Scientist: The target is an XRE-family helix-turn-helix domain from a Roseobacteraceae DNA-binding transcriptional regulator: MRVKIAELRKKWGVSQSDLAELIGVSRPYLAQIENGTRSLSVVRQSAIAKALEIDPSDLIDFDAPDQDDEKYLIQSFRRLKPEQRKEWLDLARVATGIAQDKND

The starting nanobody, numbered sequentially rather than by an antibody scheme, is: QVQLVESGGGLVQAGGSLRLSCAASRRLSDLRAMAWFRQAPGKEREFVAKIKLSSGSTTYGDSVKGRFTISRDKGKNTVYLQMDSLKPEDTAVYYCAAQDIILRGGGRVLKYYWGQGTQVTVSS

Backbone model:
């Protein structure tokens, strides 16, 4: 999963050390999250988003060419039951504004 | 709360230099950092430079690294941005900002206080 923490903190002039201090982790811990060797937990995602006053979803680059994340998403979707697929599509539609051609 | 007043903007030829100043209404020691941002027409606001007031350490945006220098005046509530080797793409309104940390909703939040901005125009 690609995260864009470094991108977003740099946009606000926030160093890796500054952000680590703000969210109560060590700088090496944050560095591992940024370089992808450590996963970003929901708790850490929320803390970072709060510190930067952004939406937690902004920390994830859904449009980046990341073969592993796209594969995982597609594979996960294919394993869902039909009603769960509909829920995911509804959520995606609300989050992105992209409508499927299924309106009646 | 802090009031910030930028000065030093203007028109300059490419390759030239300008020095921006930002005067703060509070002592700089009461703030976490001072920073410069810029916004060109039709673009998002872009980070330029920051100086952390406790340590004096500096951070620069990639597009200005090596050409711009942020500094502070020890005896005044003033921060400077020295801009060298200016390019037309540096044309923007430059904003001074003061950075503080506040507590909100049980967490720490970065808070920026903004000046009014000063126009820098670099002609080719």
């Amino acid at each position: 999963m690609r995260v864009k923490i470094a991108e977003l903190r740099k946009k606000w002039g926030v160093s890796q050390s500054d952000l680590a201090e703000l969210i109560g982790v060590s700088r090496p811990y944050l560095a591992q999250i940024e370089n992808g060797t450590r996963s970003l937990s929901v708790v850490r995602q929320s803390a970072i988003a709060k510190a930067l006053e952004i939406d937690p979803s902004d920390l994830i680059d859904f449009d980046a060419p990341d073969q592993d994340d796209e594969k995982y998403l597609i594979q996960s979707f294919r394993r869902l039951k039909p009603e769960q697929r509909k829920e995911w599509l509804d959520l995606a539609r609300v989050a992105t504004g992209i409508a499927q051609d299924k309106n009646d | 709360q802090v009031q910030l007043v930028e000065s030093g903007g203007g028109l300059v030829q490419a390759g030239g230099s300008l020095r921006l100043s930002c005067a703060a209404s509070r002592r700089l020691s009461d703030l976490r950092a001072m920073a410069w941002f810029r916004q060109a027409p039709g673009k998002e606001r872009e980070f330029v430079a920051k100086i952390k007031l406790s340590s004096g350490s500096t951070t620069y945006g990639d597009s200005v690294k090596g050409r711009f220098t942020i500094s502070r005046d020890k005896g005044k509530n003033t921060v400077y941005l020295q801009m060298d080797s200016l390019k037309p793409e540096d044309t923007a309104v430059y904003y001074c900002a003061a950075q503080d940390i506040i507590l909100r909703g049980g967490g720490r939040v970065l808070k920026y206080y903004w000046g009014q901005g000063t126009q820098v125009t670099v002609s080719s």

How does it sit?

Colleague: It has no reliably predicted position on the target. All the structures and binding verdicts here come from computation, not measurement.

Scientist: If we change the binder's Arg32 to Tyr in CDR1 and Arg104 to Ser in CDR3, do we lose affinity?

Colleague: No, predicted affinity is about the same. Two positive charges go, but the pose remains uncertain. We keep the starting sequence as the working design.

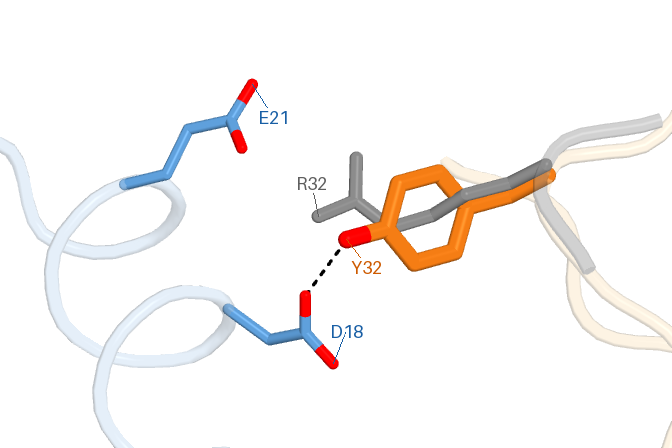
Arg32 to Tyr with target Asp18 and Glu21, showing the old side chain in gray, the new in orange and target residues in blue. Throughout, dashed lines are the polar contacts of just the one model drawn; a bond that most other predictions lack is treated as absent in the text.

Scientist: Would Gly105 to Val and Val109 to Thr, both in CDR3, leave binding unaffected?

Colleague: Yes, essentially unaffected in the prediction. Valine restricts a flexible position and threonine adds a hydroxyl, but no dependable pose emerges, so neither stays.

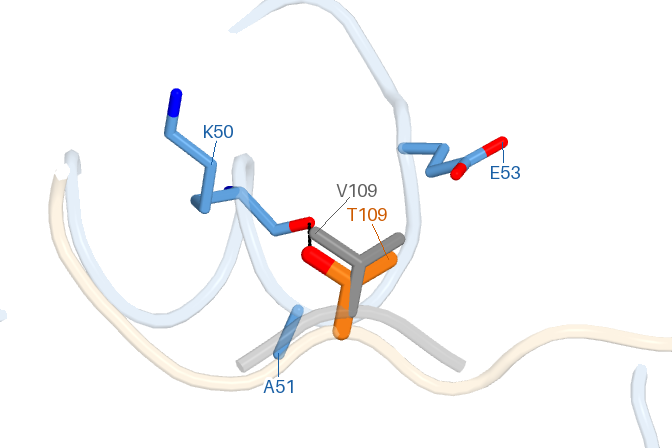
Val109 to Thr with target Lys50, Ala51 and Glu53.

Scientist: Does Leu110 to Asn, in the same loop, enhance binding?

Colleague: No, it reduces predicted binding and is dropped. This position may prefer a hydrophobic side chain, though neither pose is trustworthy enough to show why.

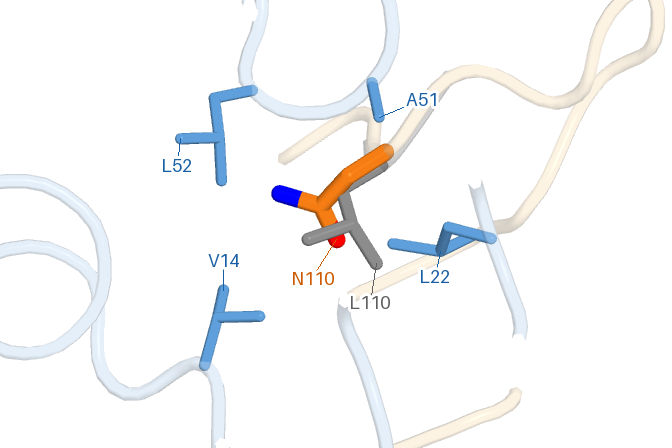
Leu110 to Asn with target Val14, Leu22, Ala51 and Leu52.

Scientist: Do we lose affinity with Arg32 to Lys, Arg108 to Ile and Tyr112 to Phe?

Colleague: Yes, predicted affinity falls. With three substitutions and still no settled pose, I can't assign a cause. The working design stands.

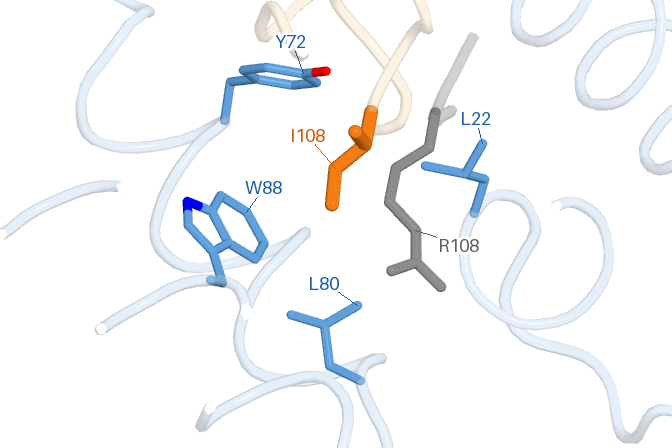
Arg108 to Ile with target Leu22, Tyr72, Leu80 and Trp88, the old binder laid onto the new pose.

Scientist: Is binding unaffected by Gly107 to Tyr, Arg108 to Lys and Leu110 to Met?

Colleague: No, predicted binding rises greatly, and CDR3 now has a defined place against the target's helices. Tyr107 rests on target Ala47 and Lys50, and Lys108 on target Leu22. Met110 lies against target Asp18 and Leu22, while its backbone hydrogen-bonds to that of target Ala51.

An aromatic ring offers packing surface that glycine lacks, and flexible methionine may mould to the surface, though no substitution can take sole credit. This becomes the working design.

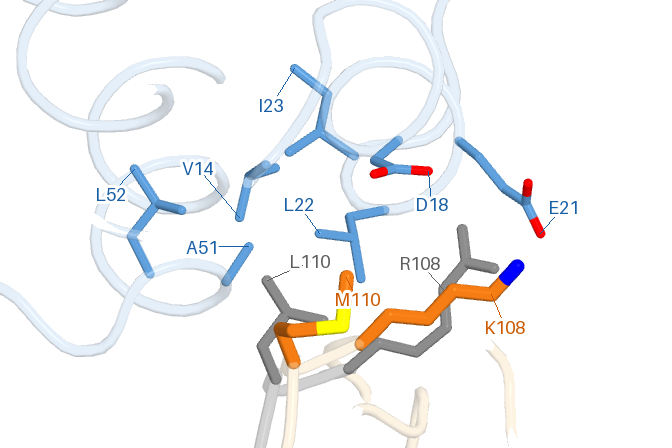
Leu110 to Met and Arg108 to Lys with target residues including Asp18, Leu22 and Ala51.

Scientist: Does adding Arg32 to Tyr and Ile101 to Val enhance binding?

Colleague: Yes, the prediction improves, and both are carried forward. Arg32 forms salt bridges with target Asp18 and Glu21, whereas Tyr32 hydrogen-bonds to both and packs against them. In CDR3, the smaller Val101 keeps isoleucine's contact with target Leu22, and in CDR2, binder Lys52 gains a salt bridge to Glu21.

Tyrosine may suit this acidic patch while leaving room for that lysine. It isn't isolated here, though, and its earlier pairing brought no gain in a design without a clear pose.

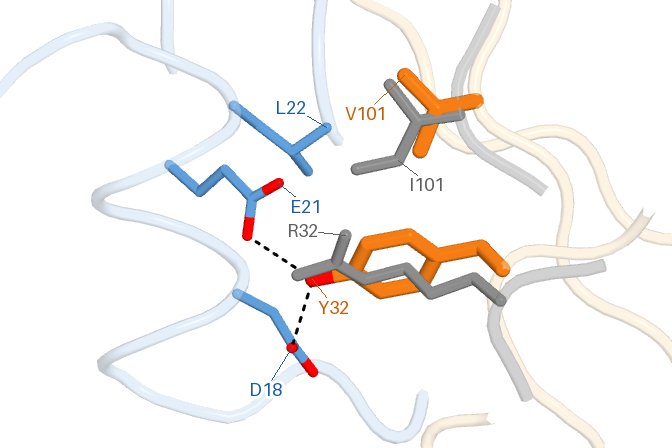
Arg32 to Tyr and Ile101 to Val with target Asp18, Glu21 and Leu22.

Scientist: If we then change Tyr32 to Lys, do we lose affinity?

Colleague: Yes, predicted affinity falls steeply, so Tyr32 stays. Despite its complementary charge, lysine finds no lasting contact where tyrosine engages target Asp18 and Glu21. Binder Lys52 loses its salt bridge, and binder Gln99 its hydrogen bond to target Gly13. A new contact between binder Trp114 and target Trp12 doesn't compensate. Shape and hydrogen-bond geometry seem to matter more than charge alone.

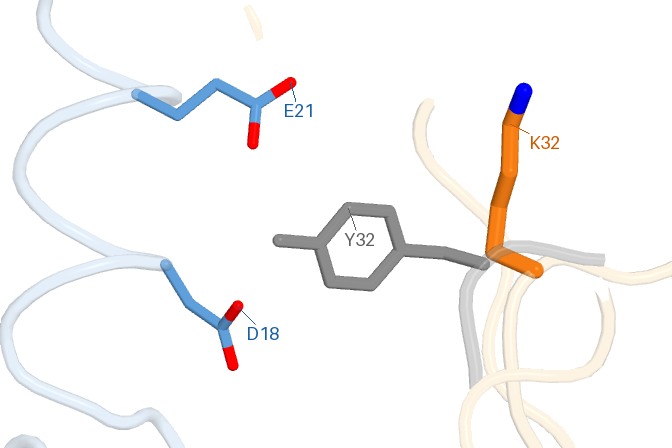
Tyr32 to Lys with target Asp18 and Glu21.

Scientist: Would Gln99 to Met, in CDR3, leave binding unaffected?

Colleague: No, binding is predicted to rise, and Met99 joins the working design. Glutamine hydrogen-bonds to the backbone of target Trp12 and Gly13, while methionine only grazes those residues and Val14. The contacts don't explain the gain.

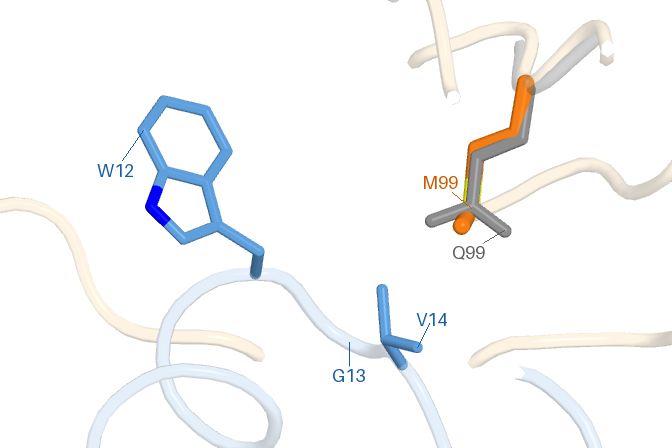
Gln99 to Met with target Trp12, Gly13 and Val14.

Scientist: Does a variant with binder Lys50 to His and Thr59 to Tyr in CDR2, plus Tyr112 to Leu in CDR3, enhance binding?

Colleague: No, predicted binding is much weaker, and we discard it. His50 keeps lysine's hydrogen bond to the target's Gly13 backbone, but the salt bridge with target Asp18 becomes a hydrogen bond. Tyr59 covers target Gly13, Val14 and Ser15, where threonine only brushes Ser15. Leu112 scarcely reaches target Trp12, losing tyrosine's packing and its hydrogen bond to that residue's backbone. The losses plausibly outweigh the added packing.

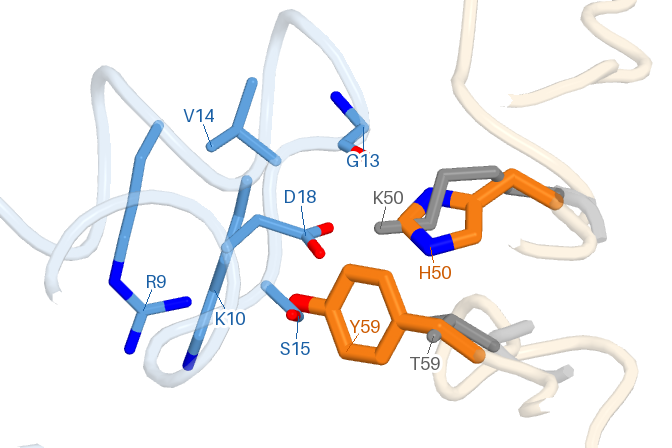
Binder Lys50 to His and Thr59 to Tyr with target residues including Gly13, Val14, Ser15 and Asp18.

Scientist: Do we lose affinity with Tyr107 to Phe?

Colleague: No, predicted affinity holds. Both rings lie against target Ala47 and Lys50, suggesting the hydroxyl is dispensable here. With no gain, the working design keeps tyrosine.

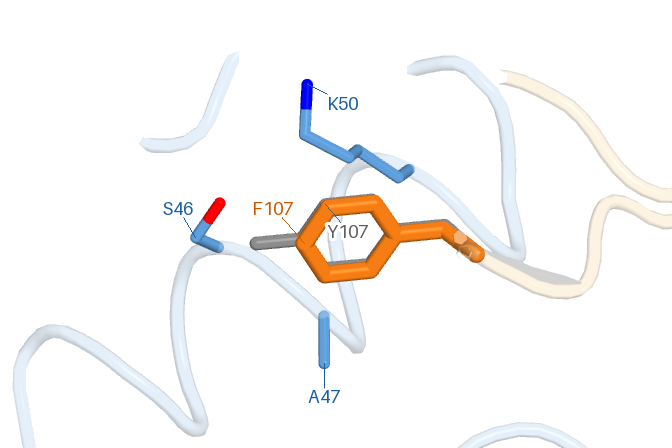
Tyr107 to Phe with target Ser46, Ala47 and Lys50.

Scientist: Is binding unaffected by Tyr112 to Arg?

Colleague: No, predicted binding drops sharply. Arginine still touches target Trp12, but its hydrogen bond goes to the backbone of target Leu52 instead of Trp12. Binder Val109 and Trp114 pick up packing on target Lys50 and Trp12 respectively, while binder Tyr32 loses its bond to target Glu21. I infer that Tyr112 helps hold the whole interface in position, and it stays.

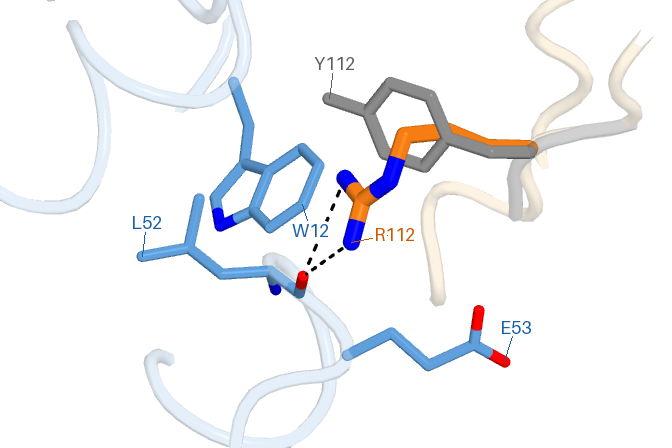
Tyr112 to Arg with target Trp12, Leu52 and Glu53, the old binder laid onto the new pose.

Scientist: With Met99 now present, does Tyr32 to Lys enhance binding?

Colleague: No, predicted binding again falls a long way. The bonds to target Asp18 and Glu21 disappear, as does binder Lys52's salt bridge. Binder Met110 gains packing on target Val14 and Leu52, and Trp114 on target Trp12, but these apparently can't replace the hold on the acidic patch. We retain Tyr32.

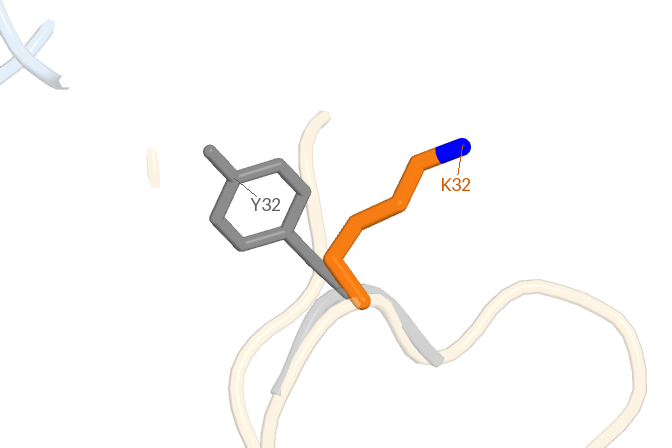
Tyr32 to Lys, the old binder laid onto the new pose, with no target residue close enough to draw.

Scientist: If we change Met110 to Phe and Tyr112 to Phe, do we lose affinity?

Colleague: Yes, the predicted loss is large, so neither is kept. Phe110 preserves the contacts with target Leu22 and Ala51 and adds packing on Val14 and Asp18. Phe112 still lies against target Trp12 but, lacking a hydroxyl, loses the hydrogen bond. That bond may be the cost, although extra bulk at 110 could contribute.

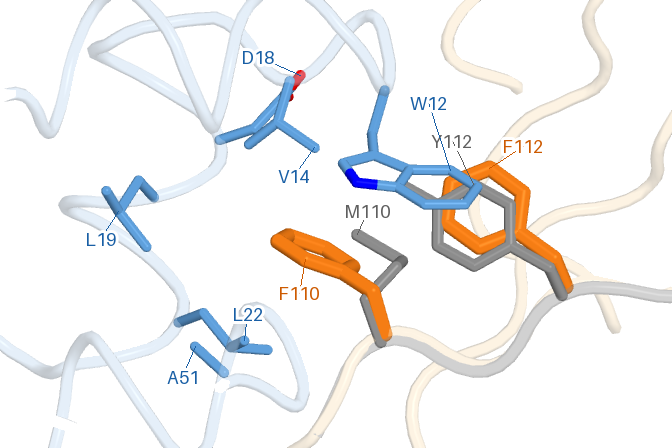
Met110 to Phe and Tyr112 to Phe with target residues including Trp12, Val14, Leu22 and Ala51.

Scientist: Would binder Lys50 to Arg, Tyr107 to Trp and Tyr112 to Asn leave binding unaffected?

Colleague: No, predicted binding drops heavily, and the pose becomes uncertain. The original residues hold target Gly13 and Asp18, Ala47 and Lys50, and Trp12, respectively. Losing Tyr112 is a plausible cause, but the two larger side chains may also fit poorly. The working design is unchanged.

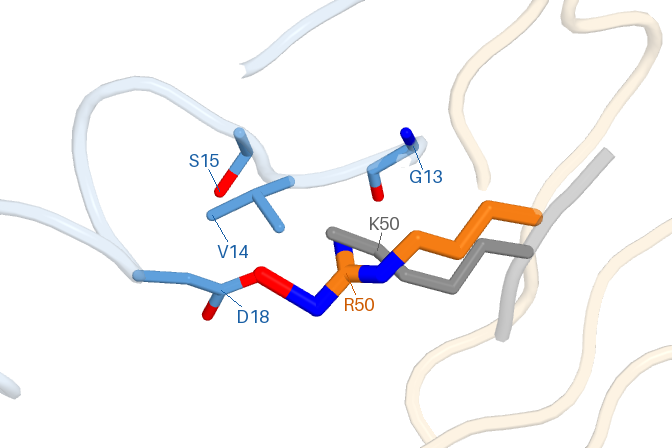
Binder Lys50 to Arg with target Gly13, Val14, Ser15 and Asp18.

Scientist: Does the variant with Met110 to Arg and Tyr112 to Leu enhance binding?

Colleague: No, it greatly reduces predicted binding and leaves no dependable pose, so we set it aside. It puts a charge where methionine meets target Leu22 and removes the ring and hydroxyl that engage target Trp12. Either could be responsible.

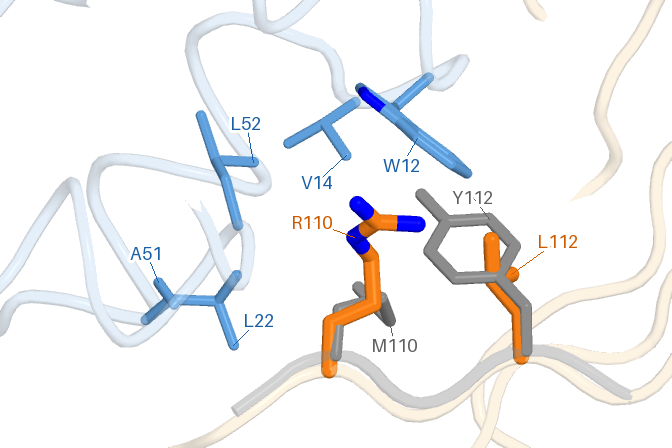
Met110 to Arg and Tyr112 to Leu with target residues including Trp12 and Leu22, the variant laid onto the earlier design's pose.

Scientist: Do we lose affinity with Lys108 to Arg and Met110 to Val?

Colleague: Yes, predicted affinity falls substantially. Both positions still touch target Leu22, and Arg108 adds a hydrogen bond to the target's Glu21 backbone. However, Val110 loses the backbone pairing with target Ala51. Short, branched valine may seat the loop differently, though the two effects aren't separated. Neither is kept.

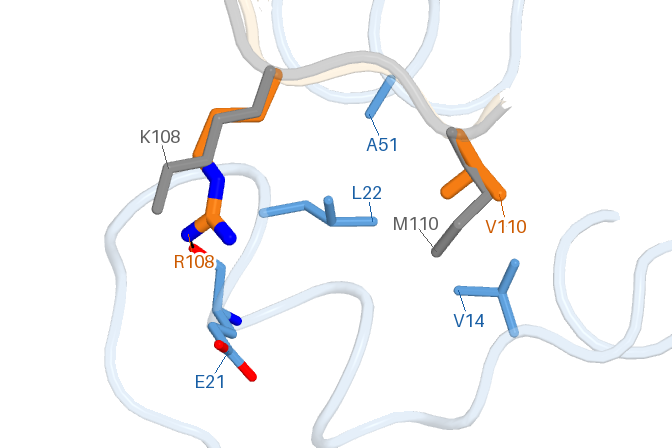
Lys108 to Arg and Met110 to Val with target Val14, Glu21, Leu22 and Ala51, the old binder laid onto the new pose.

Scientist: Which design comes out best?

Colleague: The working design, carrying Arg32 to Tyr, Gln99 to Met, Ile101 to Val, Gly107 to Tyr, Arg108 to Lys and Leu110 to Met. It is predicted to bind far better than the start, with moderate confidence in its interface: QVQLVESGGGLVQAGGSLRLSCAASRRLSDLYAMAWFRQAPGKEREFVAKIKLSSGSTTYGDSVKGRFTISRDKGKNTVYLQMDSLKPEDTAVYYCAAMDVILRGGYKVMKYYWGQGTQVTVSS

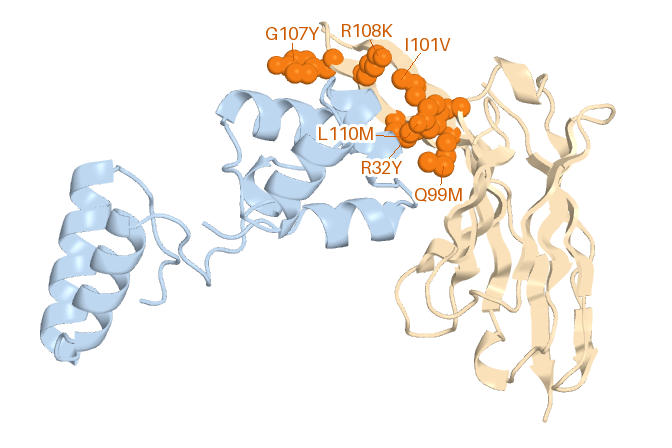
The whole final complex, with the target pale blue, the binder pale orange and side chains that differ from the start as orange spheres.

Scientist: What does this target want from a binder?

Colleague: The predictions favor tyrosine at binder position 112, packing and hydrogen-bonding at target Trp12, and at 32, engaging target Asp18 and Glu21 alongside binder Lys50 and Lys52. Around target Leu22, they favor the nonpolar surfaces of Val101, Lys108 and Met110, with the backbone at 110 paired to target Ala51. Position 107 takes tyrosine or phenylalanine, and 99 prefers methionine to glutamine.

Other modelled contacts lend support, though none is tested alone. Framework Phe37 and Phe47 meet target Trp12 and Gly13, framework Glu44 pairs with target Lys11, and binder Arg104, Val109 and Lys111 gather around target Glu53.

The predictions argue against lysine at 32 and against replacing Tyr112, and, less directly, against replacing Met110 or binder Lys50. They favor preserving these anchors over adding contacts or positive charge at their expense.